The starting design was a nanobody directed at a DUF1653 domain-containing protein from Emdodecavirus.

Target sequence: MIKSYDEITPGYWYMFTSHRPGYTVVQVMIGAFGEWDGVKMVYTIGADEPHEIEVYVPEQFICEVPSPISL

Starting design: EVQLLESGGGLVQAGDSLRLSCAASGRTSSINIMGWFRQAPGKEREFVAAIVLDNDNTYYADSVKGRFTISRDNAKNTVYLQMNSLKPEDTAIYYCAADVSSIISIRRFRKNPDYWGQGTQVTVSS

Backbone model:
Amino acid sequence: MIKSYDEITPGYWYMFTSHRPGYTVVQVMIGAFGEWDGVKMVYTIGADEPHEIEVYVPEQFICEVPSPISL
Amino acid sequence: EVQLLESGGGLVQAGDSLRLSCAASGRTSSINIMGWFRQAPGKEREFVAAIVLDNDNTYYADSVKGRFTISRDNAKNTVYLQMNSLKPEDTAIYYCAADVSSIISIRRFRKNPDYWGQGTQVTVSS
């Protein structure tokens, strides 16, 4: 079980959603500009903007997965 | 433009409970985070609690964990702060705050939220 944000490395992850059964794939990334420089961020698929990873709890992150765009 | 109105403050005894409410109005659909700060006399304003409205995840200052609970009304733009086991050091003006940023960040909310209420006094006597 993931217990800390440090365990959640940049890449693609299955993340459990609290609003419906199941998992979604999110992209974890490091911000590169302004106040977001060096900040761990999460993109949900189809989102216009990422959110800071602390919006989610560490336990929602299940496992890292291969990049879907590299297939 | 968002307006925030706190209510529920008052004078209580140590060990008592108190529930604060904050009603949001105006462009409320843009609100992504709501929460509470407090300021004791002679001290800086400090973060107390926050809730992310999209997923109901909650966040607390260490000094209030286990005693305070933030919640919200699903049908209304209202958040609550249930304060249990109150201590004299909880005496402060409590402010509701809201954030409307498209990038949701608890760290940024804790530093400088976009909107503030007028505050409600909570006094805990020993």

Residues are numbered sequentially along each chain, not by an antibody scheme. The binder's CDR2 lay against target H19, E54 and V55. Its CDR3 covered target W36 and followed the acidic loop from E49 to E52, pairing backbone to backbone with E52. All structures and binding outcomes here were computed, not measured.

## Variant 1: positions 57, 103, 104, 107

The replacements were N to D at position 57, I to V at 103, I to Y at 104 and R to L at 107. N57 had bonded to target V55, the isoleucines had touched target W36, E49, H51 and V55, and R107 had paired with target E52. This was a much poorer predicted binder than the start, with no reliable pose to show why.

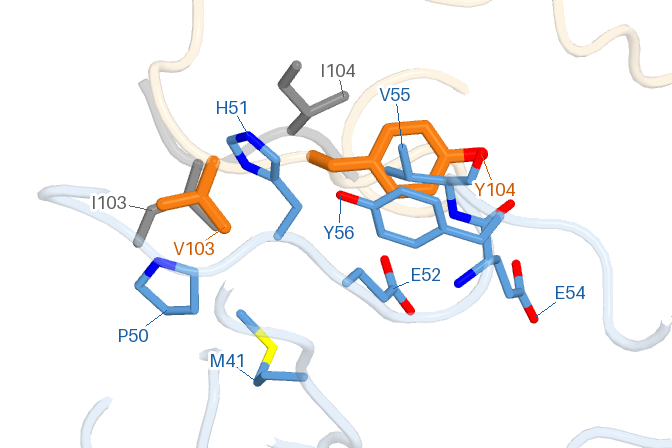
I to Y at 104 and I to V at 103, overlaid on the earlier pose near target H51 and V55 (old side chains gray, new orange, target blue). Throughout, dashed lines are the polar contacts of just the one model drawn; some don't hold up in repeat predictions, and the text doesn't count them.

## Variant 2: positions 103, 108

I to V at position 103 and R to G at 108 changed residues resting on target W36. The result was a poorer predicted binder that could not be placed confidently. Smaller side chains may have left the tryptophan less covered.

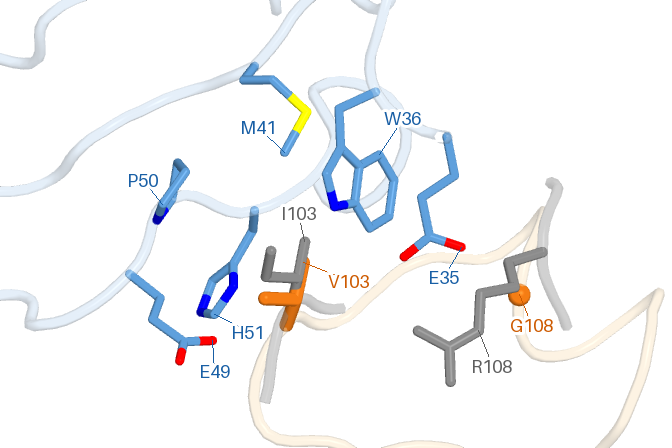
I to V at 103 and R to G at 108, near target E35, W36 and E49.

## Variant 3: positions 57, 59, 104, 105

This variant combined N to Q at position 57, Y to N at 59, I to V at 104 and S to K at 105. N57 and Y59 had bonded to the target backbone around V55, while I104 and S105 held target H51, E52 and W36. It was a much poorer predicted binder, and its uncertain placement left the cause open.

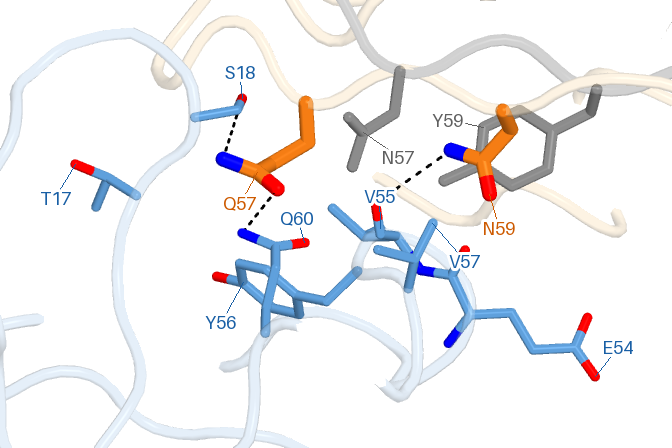
N to Q at 57 and Y to N at 59, near target E54, V55 and Q60.

## Variant 4: positions 55, 104

N to Q at position 55 came with I to T at 104. Both old residues had contacted target V55, and I104 also target H51 and E52. Predicted binding was essentially unchanged, so the start was retained. Q55 reached target S18, H19, Y56 and Q60, and T104 kept the backbone bonds. Binder I103 lost target E49, perhaps offsetting the gains.

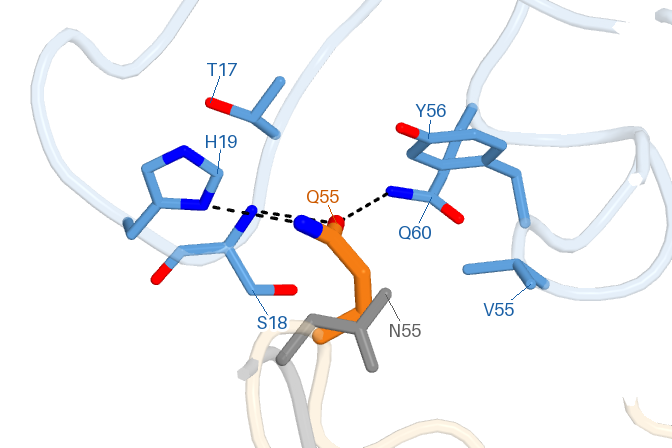
N to Q at 55, among target S18, H19, Y56 and Q60.

## Variant 5: positions 59, 103, 105, 106

The replacements were Y to H at position 59, I to F at 103, S to K at 105 and I to L at 106. Y59 had held target E54 and V55, I103 and S105 had lain against target W36, and I106 had grazed target E52 and E54. A much poorer predicted binder resulted, without a dependable pose. Crowding around target W36 was one possible cause.

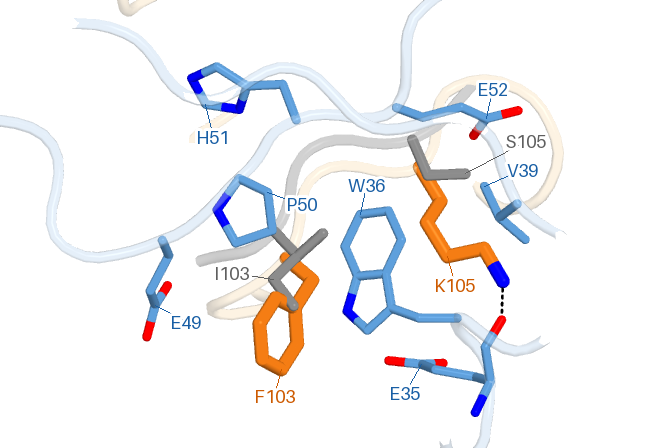
I to F at 103 and S to K at 105, near target W36 and E52.

## Variant 6: positions 102, 107

S to R at position 102 accompanied R to S at 107. S102 had only brushed target E49 and H51, whereas R107 had formed a salt bridge with target E52. This was a better predicted binder and became the best design so far. R102 paired with target E49, and S107 hydrogen-bonded to target E52 and E54. Moving the charge may have engaged more of this acidic stretch, though neither replacement was tested alone.

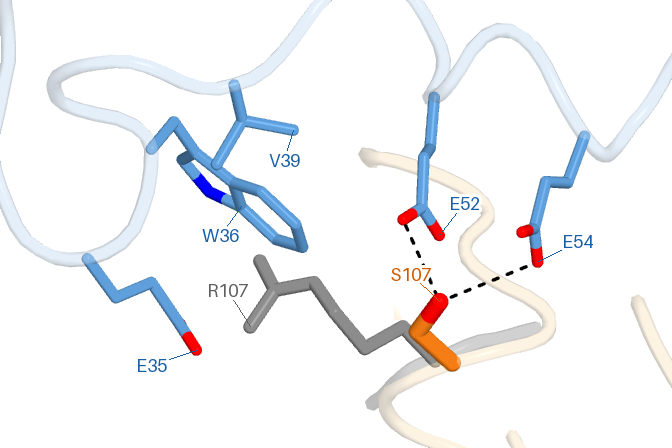
R to S at 107, beside target E52 and E54.

## Variant 7: positions 52, 57, 59, 102

Variant 6 received V to K at position 52, N to Y at 57, Y to I at 59 and R to G at 102. V52 had grazed target V55, N57 and Y59 had bonded to its backbone, and R102 had paired with target E49. The combination made a much poorer predicted binder. No pose was trustworthy, but losing CDR2's hydrogen-bonding groups may have contributed.

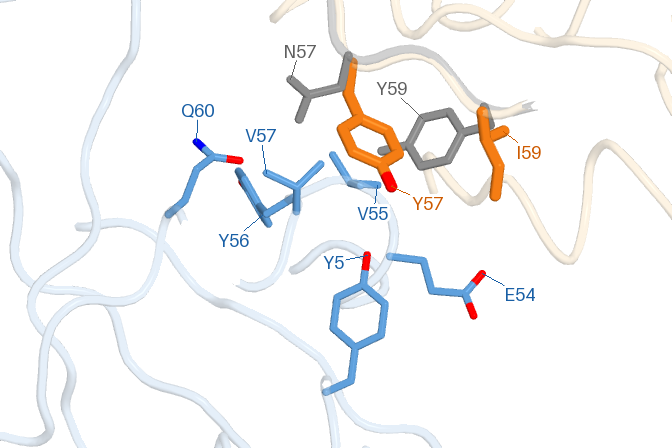
N to Y at 57 and Y to I at 59, overlaid on the earlier pose near target E54, V55 and V57.

## Variant 8: positions 52, 107

V to Y at position 52 enlarged a residue just reaching target V55, and S to R at 107 replaced the serine bonded to target E52 and E54. The variant was a poorer predicted binder than variant 6. Y52 packed against target V55 and R107 regained its salt bridge, but these apparently did not make up for the serine's bonds.

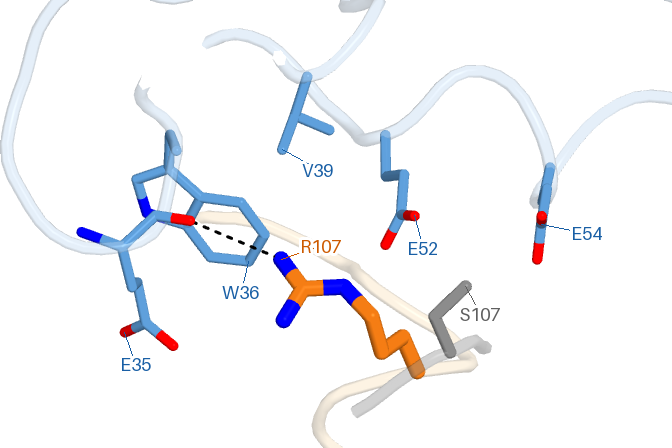
S to R at 107, near target W36, E52 and E54.

## Variant 9: positions 107, 109

Here S to R at position 107, beside target E52 and E54, was paired with F to L at 109, which had no lasting target contact. It too was a poorer predicted binder. R107 reached target E52 and the backbone of target E35, while L109 stayed clear. That cast suspicion on the arginine, although F109 might have supported the loop's shape.

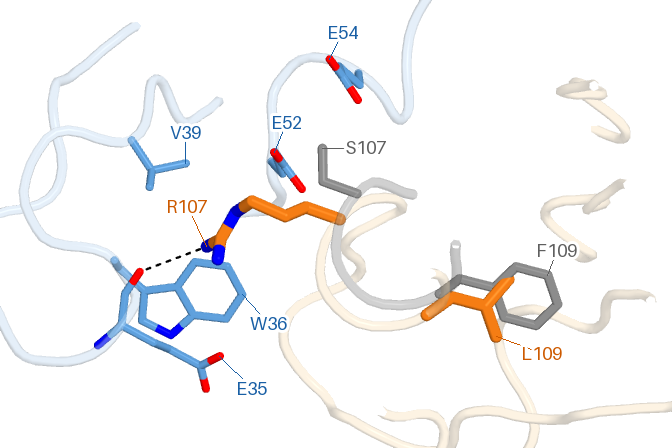
S to R at 107 and F to L at 109, with target E35, E52 and E54.

## Variant 10: positions 104, 107

I to R at position 104 and S to R at 107 replaced residues contacting target H51, E52, E54 and V55. Against variant 6, this was a poorer predicted binder. R104 kept the backbone bonds but left target V55, and binder I103 lost target E49. Extra positive charge seemed insufficient, even on an acidic surface.

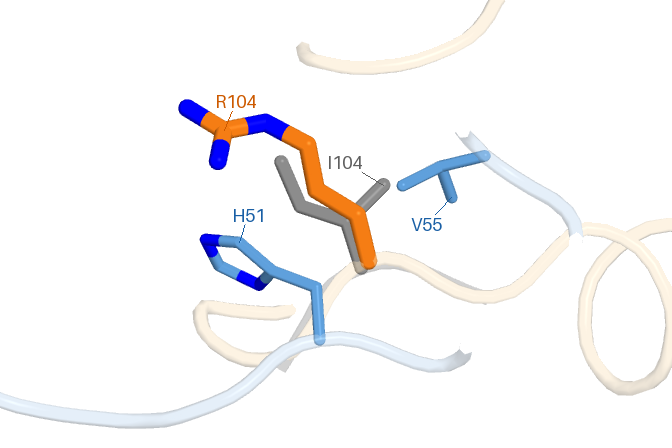
I to R at 104, beside target H51 and V55.

## Variant 11: positions 32, 59, 104, 106

The replacements were N to S at position 32, Y to F at 59, I to H at 104 and I to L at 106. N32 had no stable contact, Y59 had bonded to target E54 and V55, I104 had packed against target H51 and V55, and I106's backbone had bonded to target E52. A better predicted binder emerged, and all four were carried forward.

F59 packed against target V55 and V57, H104 kept the backbone pairing, and L106 met target E54. Binder V52 settled onto target V55, and binder R110 paired with target E54 as S107 released it. Improved nonpolar packing plausibly helped, but no replacement could be credited alone.

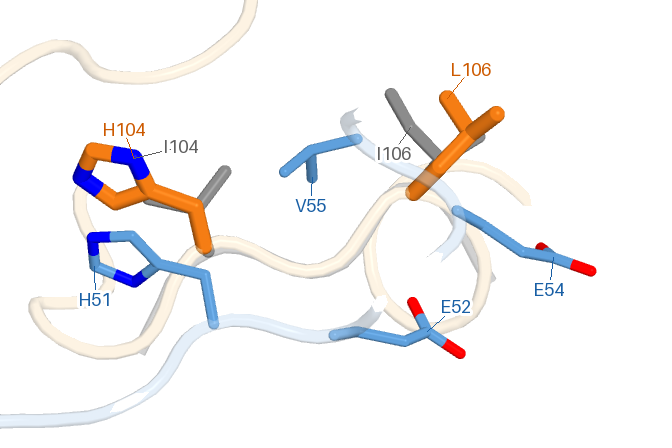
I to H at 104 and I to L at 106, along target H51, E52, E54 and V55.

## Variant 12: positions 102, 110

R to K at positions 102 and 110 altered the partners of target E49 and E54, respectively. This was a comparable predicted binder, and variant 11 stayed the best design so far. Both salt bridges disappeared, suggesting that neither was essential.

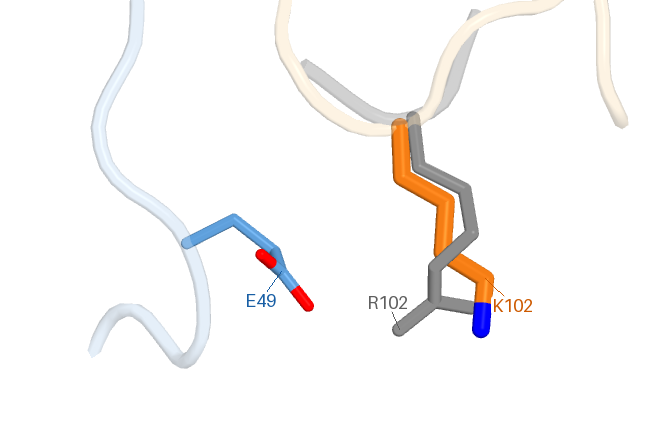
R to K at 102, beside target E49.

## Variant 13: positions 103, 105, 108, 110

I to V at position 103 and S to A at 105 trimmed residues touching target W36, while R to H at 108 and R to Y at 110 replaced the partners of target E35 and E54. Together they gave a much poorer predicted binder with no reliable placement. Losing packing and charge at once may have loosened CDR3.

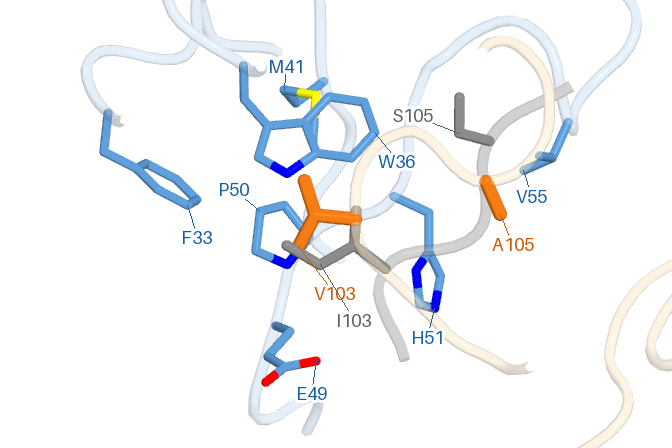
I to V at 103 and S to A at 105, overlaid on the earlier pose near target W36 and E49.

## Variant 14: positions 54, 102

D to Q at position 54 joined R to Y at 102. D54's backbone had bonded to target H19, and R102 had paired with target E49. The variant was a much poorer predicted binder. Its pose was uncertain, and the earlier contacts did not explain so large a drop.

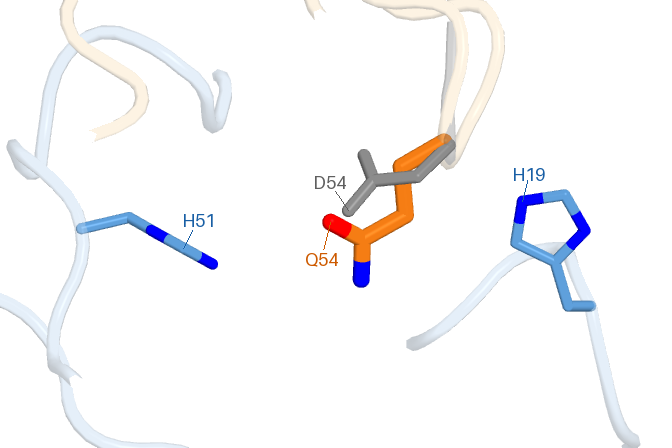
D to Q at 54, overlaid on the earlier pose near target H19 and H51.

## Variant 15: positions 104, 107

H to R at position 104 and S to R at 107 changed residues holding target H51 and E52. Compared with variant 11, it was a poorer predicted binder. The backbone bonds survived and the arginines added polar contacts with target H51, E35 and E52, so contacts alone did not explain this. Confining long, flexible side chains may have been costly.

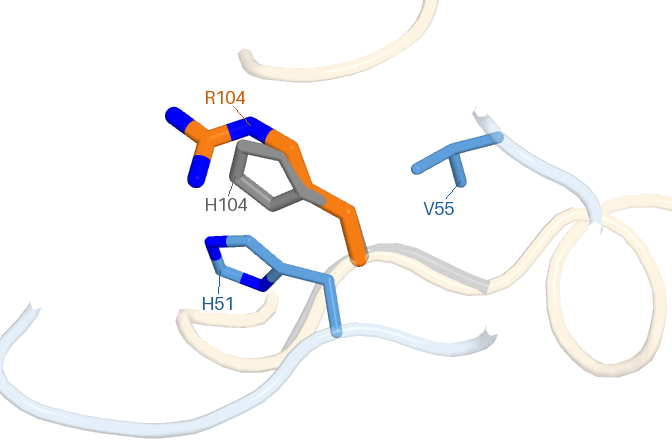
H to R at 104, beside target H51 and V55.

## Variant 16: positions 53, 55

L to P at position 53 came with N to D at 55. L53 had no persistent contact, while N55 had bonded to target S18, H19 and V55. This proved a better predicted binder, and both replacements were kept. D55 touched target T17 and hydrogen-bonded to target S18 and Q60, and binder D54 packed against target V55 and Y56. P53 stayed off the target but may have stiffened CDR2 in a suitable shape.

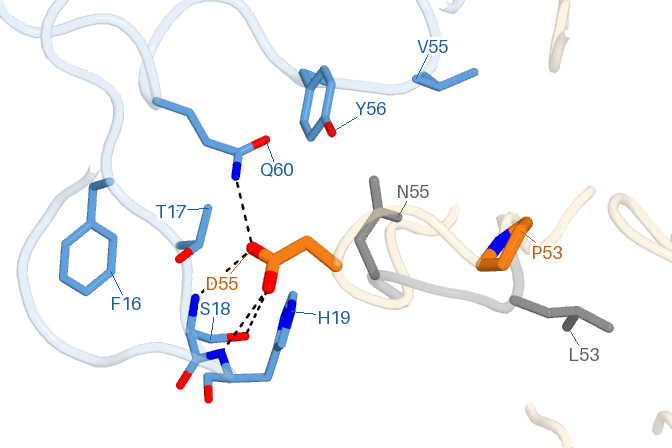
N to D at 55 and L to P at 53, with target T17, S18, Y56 and Q60.

## What the predictions favored

Variant 16 was the best overall and a much better predicted binder than the start, with a moderately confident modelled interface. It carried the replacements from variants 6, 11 and 16.

Final design: EVQLLESGGGLVQAGDSLRLSCAASGRTSSISIMGWFRQAPGKEREFVAAIVPDDDNTFYADSVKGRFTISRDNAKNTVYLQMNSLKPEDTAIYYCAADVSRIHSLSRFRKNPDYWGQGTQVTVSS

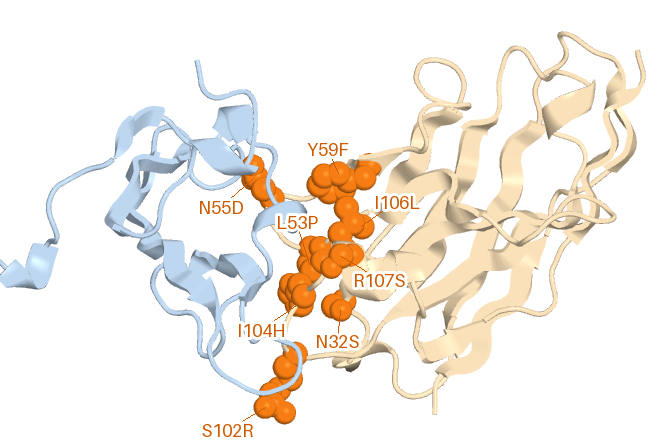
The final complex, with the target pale blue, the binder pale orange and side chains that differ from the start as orange spheres.

In CDR3, the predictions favored backbone bonds from binder positions 104, 106 and 107 to target E52, with I103, S105 and R108 covering target W36. Position 104 accommodated isoleucine, threonine or histidine, and a small, polar serine appeared to suit 107. Arginines at 102 and 110 reached target glutamates, but lysines served about as well.

In CDR2, they favored nonpolar V52 and F59 against target V55, D54 against target V55 and Y56, and short hydrogen-bonding side chains at 55 and 57 facing target S18 and Q60, alongside proline at 53.

They disfavored arginine at binder positions 104 and 107, and every variant that changed D54, N57, I103, S105 or R108. Those replacements always came with others, so each warning remained an inference.